Interviewer: The target is an Ig-like domain-containing protein from Neoptera, possibly just one domain of it: MVPIISVEGVLKRQASLPCDITPLEHEDVVAMVLWFKENDGEPLYSFDARGRQFNHAKLWSSPTVFGARAFYTTAIHPSLLKIDDVTLEDEGVYRCRVDFKNSPTRNVKVNFTVIGKLFLH

The starting binder is a nanobody: QVQLVESGGGLVQAGGSLRLSCVVSGSTFNVLVEGWYRQAPGKQRELVAAILSSGQKFYVDSVKGRFTISKDNAKKTVYLQMNSLKPEDTADYFCNLFDSSLGSDPVWGQGTQVTVSS

Modelled complex:
């Protein structure tokens, strides 16, 4: 069963979705990290280190999902997909897929719930 | 030079509670993430809970509603309150922290054993 991490975000604030990308074997490396919303269509964010050093990976954020609201940081453990200015439509189950050079693909699901600040307006 | 020391593990009956503590000693400068992980025999280490410097908390789904991560900055201590314990919570529990000024890797404690009997 794929692990599920529960995360709550606050409406109109930044939220972070975790994904542990650390290889199990010391000499293995991350080839790609892909983020999906559950229905496994097109990825909504990609980190592509194939043929590159890890810190020179190509980054892409789908303009129809988060666009410029999404930032992916790997200089932190676990790695975080940060989403600015969260909306109720951002709520849902996300999947982080990690492709390694020498290991099976890892998948982690993140159940993201957005709570409002209506009582504070 | 930064050391993490876990305590509070032990043997407890199913349905019981434990509070784990992780005391951070040494100088930290910019702690961004503090977390608890566990490893059962023959299994890979898994995230249990984490707290970001922003206050955002993460939990593995199997512990949500039962475990609470918290921190006391004055005491430099991270806690894991574990309620409604189940035999499947039996594992070695490790704390870690990530400080962006200390390097690219998290710092780990040595662990504390939690055993939940039926």
């Amino acid at each position: 069963m794929v692990p599920i991490i529960s995360v709550e975000g606050v409406l109109k604030r930044q939220a972070s979705l975790p994904c542990d990308i650390t290889p199990l074997e010391h000499e293995d490396v991350v080839a790609m990290v892909l983020w999906f919303k559950e229905n496994d269509g097109e990825p909504l964010y990609s980190f592509d280190a194939r043929g590159r050093q890890f810190n020179h990976a190509k980054l892409w954020s789908s303009p129809t999902v988060f666009g410029a609201r999404a930032f992916y940081t790997t200089a932190i453990h676990p790695s975080l997909l940060k989403i600015d200015d969260v909306t109720l439509e951002d709520e849902g189950v996300y999947r982080c897929r990690v492709d390694f050079k020498n290991s099976p693909t890892r998948n982690v699901k993140v159940n993201f719930t957005v709570i409002g600040k209506l009582f504070l307006h | 030079q930064v050391q993490l020391v876990e305590s509070g593990g032990g043997l407890v009956q199913a349905g019981g509670s434990l509070r784990l503590s992780c005391v951070v000693s040494g100088s930290t400068f910019n702690v961004l993430v503090e977390g608890w992980y566990r490893q059962a025999p023959g299994k890979q280490r898994e995230l249990v809970a984490a707290i970001l410097s922003s206050g955002q908390k993460f939990y593995v789904d199997s512990v949500k509603g039962r475990f609470t991560i918290s921190k006391d900055n004055a005491k430099k201590t991270v806690y894991l309150q574990m309620n409604s314990l189940k035999p499947e919570d039996t594992a070695d529990y490790f704390c870690n922290l990530f400080d962006s000024s200390l390097g690219s890797d998290p710092v780990w404690g040595q662990g504390t054993q939690v055993t939940v009997s039926s």

Where do they meet?

Designer: On the target's strand residues Ile4 to Glu8, Ala15, Ser16, Pro18 and Leu80, and on its loops at Leu24 and Ala75 to Pro78. The nanobody uses all three CDRs and part of its framework. Numbering is sequential along each chain, not by an antibody scheme. Every structure and binding effect here is a computed estimate, not a measurement.

Interviewer: Each mutant is compared with the parent, the best design so far. In the binder's CDR3, Phe98 rests against the target's Ala75 and Ile76. What does Phe98Tyr do?

Designer: Predicted binding is weaker, and the mutant has no reliable placement on the target. The added hydroxyl may fit poorly against this nonpolar patch.

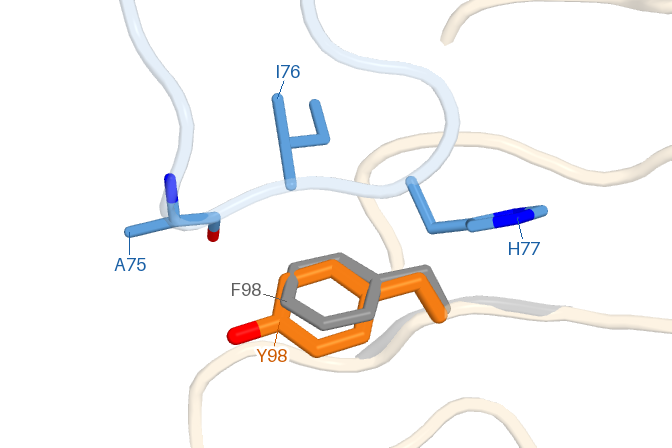
Phe98Tyr near the target's Ala75, Ile76 and His77, with the old side chain gray, the new one orange and target residues blue. Each close-up shows one of several predicted models, with close polar atoms joined by dashes; the description keeps to bonds found in a majority of the models.

Interviewer: And Phe98Leu, at the same spot?

Designer: A large predicted loss, with the docking uncertain. Leucine is still hydrophobic, but probably cannot cover the loop as a flat ring does.

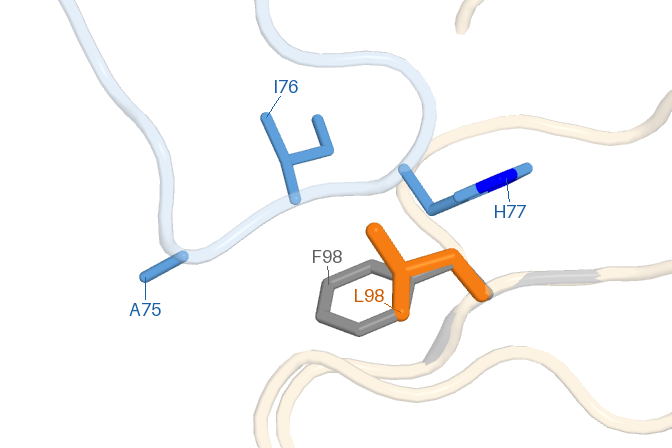
Phe98Leu beside the target's Ala75, Ile76 and His77.

Interviewer: What about Phe98Met?

Designer: It is predicted to bind much more weakly, again without a dependable arrangement. A flexible chain seems a poor substitute for the rigid ring.

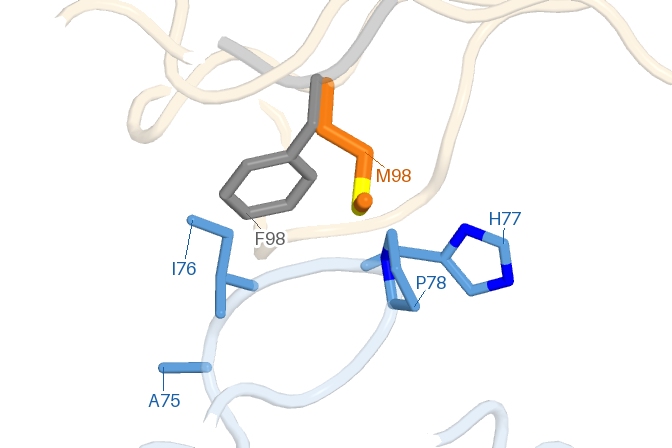
Phe98Met with the target's Ala75 to Pro78.

Interviewer: Pro106, also in CDR3, lies against the target's His77. How does Pro106Glu fare?

Designer: Predicted binding is far weaker, and the new contacts are unclear. Glutamate adds a charge and frees the backbone, so the loop may lose the shape that meets His77.

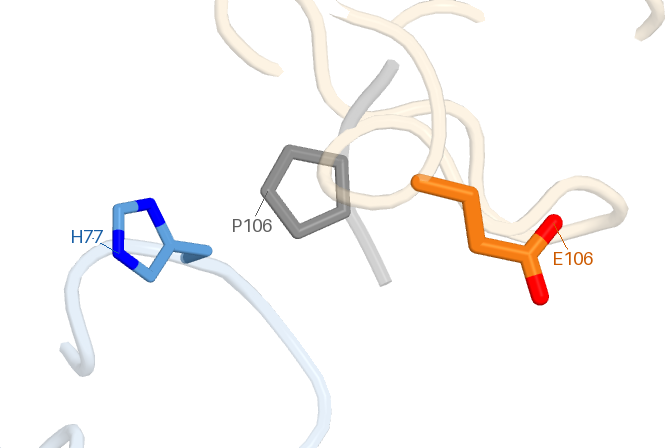
Pro106Glu next to the target's His77.

Interviewer: In the binder's CDR2, Leu52 touches the target's Leu80. What happens with Leu52Phe?

Designer: The predicted loss is large, and no trustworthy complex emerges. The ring may be too bulky for the space beside Leu80.

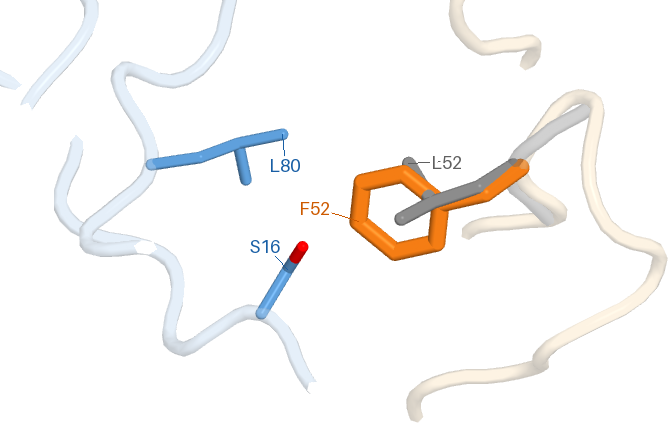
Leu52Phe near the target's Ser16 and Leu80.

Interviewer: Val33 in CDR1 contacts the target's Ile76. And Val33Thr?

Designer: That mutant is predicted to bind far more weakly, its position unresolved. Threonine has nearly valine's shape, so the likely cost is a hydroxyl facing the nonpolar Ile76.

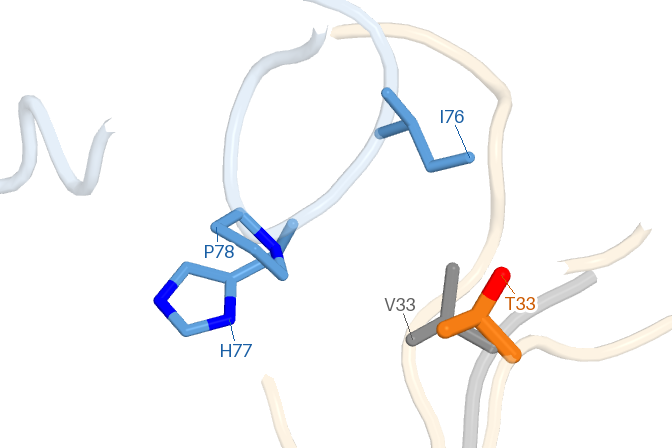
Val33Thr beside the target's Ile76, His77 and Pro78.

Interviewer: The binder's Gln56, in CDR2, hydrogen-bonds to the backbone of the target's Glu8 and Ser16, and leans on Ser16. What comes of Gln56Thr?

Designer: Much weaker predicted binding, with no settled geometry. Threonine is polar, but presumably too short to bridge the two strands as glutamine's amide does.

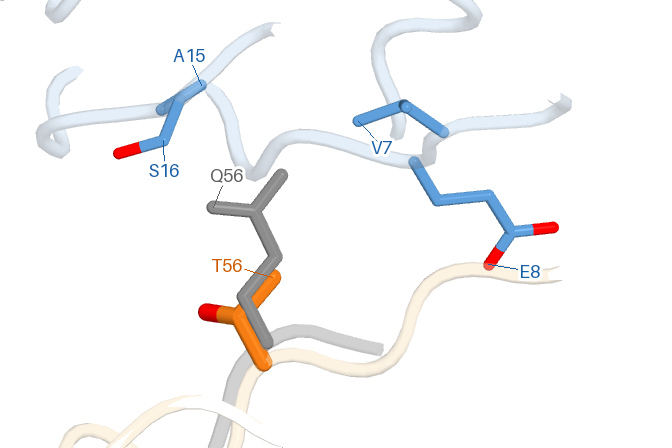
Gln56Thr with the target's Val7, Glu8, Ala15 and Ser16.

Interviewer: Nearby, the binder's Phe58 nestles among the target's Val7, Ser16, Pro18 and Leu80. How about Phe58His?

Designer: Another large predicted loss, and the docking is doubtful. Histidine keeps a ring, but a smaller, polar one that probably suits this mostly hydrophobic surface poorly.

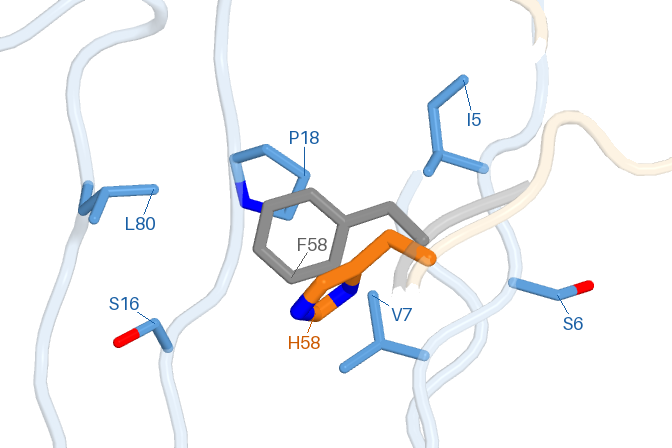
Phe58His among the target's Ile5, Ser6, Val7, Ser16, Pro18 and Leu80.

Interviewer: Ser104 in CDR3 has no consistent contact with the target. What does Ser104Pro do?

Designer: Predicted binding is stronger, so this mutant becomes the parent. Pro104 makes no lasting contact either, but the binder's Phe98 now also reaches the target's His77. Proline may stiffen CDR3 in a shape that presents the ring better.

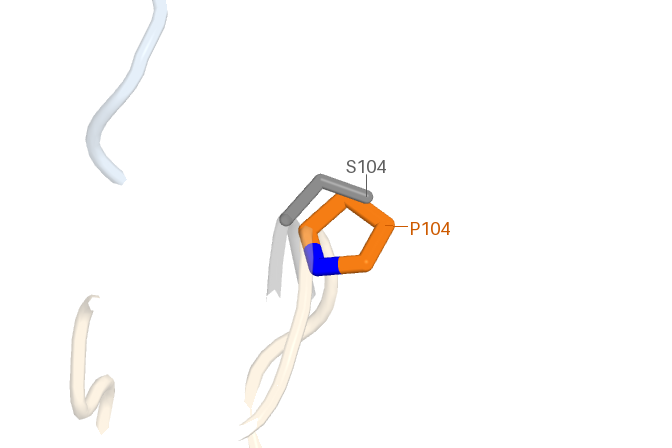
Ser104Pro, with no target residue close enough to draw.

Interviewer: Leu32 in CDR1 sits against the target's Ile76. What of Leu32Met?

Designer: It is predicted to bind much more weakly, and where it would sit is uncertain. Both residues are hydrophobic, so leucine's branched shape probably matters.

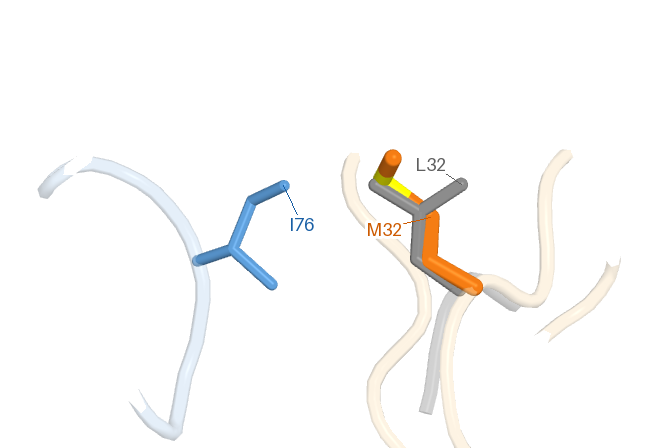
Leu32Met beside the target's Ile76.

Interviewer: Ser54 in CDR2 doesn't regularly touch the target. And Ser54Thr?

Designer: A predicted gain, and the parent now carries Ser54Thr/Ser104Pro. Thr54 has no persistent contact either, so the contacts don't explain it. Its branched side chain might steady CDR2.

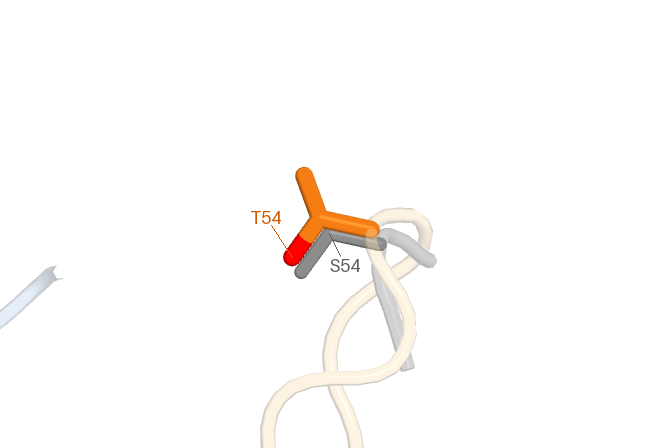
Ser54Thr, with no target residue within drawing range.

Interviewer: Back to the binder's Gln56 and its hydrogen bonds to the target's Glu8 and Ser16. How does Gln56Leu do?

Designer: Predicted binding is far weaker, with no reliable placement. Leucine's side chain cannot form hydrogen bonds. Taken with threonine, this suggests the position needs both reach and a polar tip.

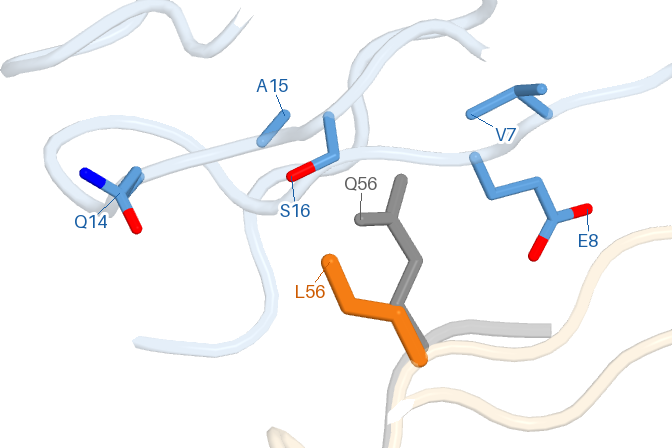
Gln56Leu with the target's Val7, Glu8, Gln14, Ala15 and Ser16.

Interviewer: In this parent, Phe98 covers the target's Ala75, Ile76 and His77. What does Phe98Leu do here?

Designer: The predicted loss is again large, and the complex poorly defined. The ring appears to matter just as it did in the starting design.

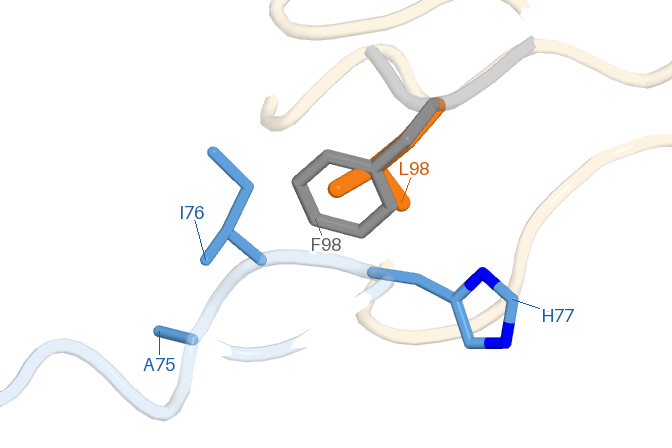
Phe98Leu in the Ser54Thr/Ser104Pro parent, near the target's Ala75, Ile76 and His77.

Interviewer: And Phe98Tyr in the same parent?

Designer: It is predicted to bind much more weakly. Yet Tyr98 keeps the ring's contacts and adds a hydrogen bond to the backbone of the target's Ala75, while the binder's Pro104 gains a backbone hydrogen bond to His77. Those contacts don't account for the loss. Perhaps accommodating the hydroxyl costs more than the bonds repay.

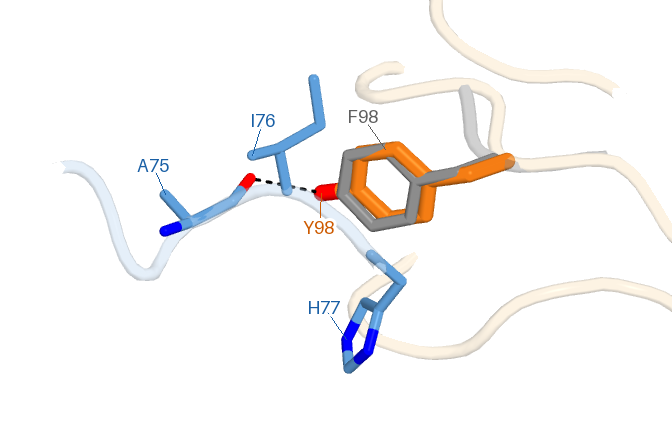
Phe98Tyr in the Ser54Thr/Ser104Pro parent, beside the target's Ala75, Ile76 and His77.

Interviewer: Tyr59 in CDR2 forms a backbone-to-backbone hydrogen bond with the target's Ser6. What about Tyr59Ser?

Designer: Predicted binding is essentially unchanged, and the parent stays. Ser59 keeps that bond, which needs no particular side chain, so the ring seems to contribute little.

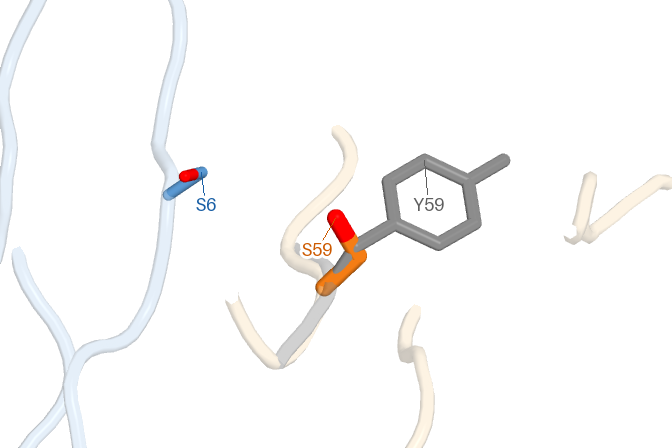
Tyr59Ser next to the target's Ser6.

Interviewer: Returning to the binder's Pro106, against the target's His77, how does Pro106Phe fare?

Designer: It brings a large predicted loss and no dependable docking. Since both a charged and an aromatic replacement lose, proline's compact shape or backbone constraint is probably what counts.

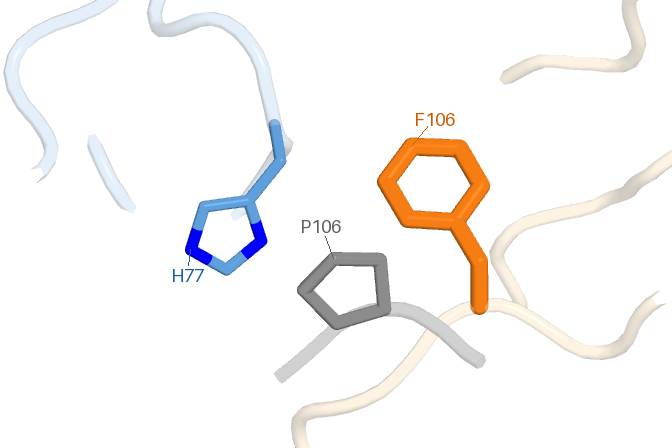
Pro106Phe beside the target's His77.

Interviewer: And Tyr59Arg, at the binder position whose backbone pairs with the target's Ser6?

Designer: This mutant is predicted to bind more tightly and becomes the parent. Arg59 keeps the backbone bond and adds no steady contact. Attraction to the target's nearby Glu8 could explain why arginine helps where serine doesn't, but no salt bridge is established.

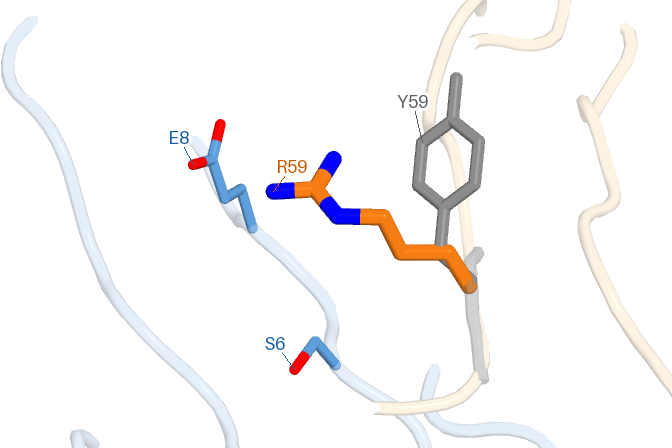
Tyr59Arg with the target's Ser6 and Glu8.

Interviewer: Which design comes out best overall?

Designer: Ser54Thr/Tyr59Arg/Ser104Pro, with far stronger predicted binding than the start and a confidently modelled interface: QVQLVESGGGLVQAGGSLRLSCVVSGSTFNVLVEGWYRQAPGKQRELVAAILSTGQKFRVDSVKGRFTISKDNAKKTVYLQMNSLKPEDTADYFCNLFDSSLGPDPVWGQGTQVTVSS

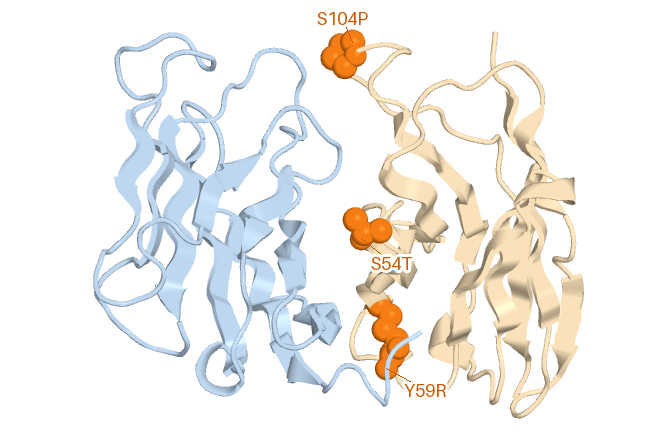
The final complex, with the target pale blue, the binder pale orange and the side chains that differ from the start as orange spheres.

Interviewer: So what does this target want from a binder?

Designer: The predictions favor closely fitted nonpolar side chains around the target's Ala75 to His77 loop: the binder's Leu32, Val33, Phe98 and Pro106. On the strands, they favor Phe58 over the Val7, Pro18 and Leu80 patch, leucine rather than phenylalanine at 52, and Gln56 reaching the backbone of Glu8 and Ser16.

Binder residues 59 and 61 pair through their backbones with the target's Ser6 and Ile4. The framework's Gln44, Leu47, Val60, Asp61 and Lys64 all make contacts, though their side chains are untested.

The predicted gains come from side chains without steady target contacts: Thr54, Arg59 and Pro104. What the predictions disfavor is adding polarity to the hydrophobic contacts, reshaping them even conservatively, or giving up the amide at 56.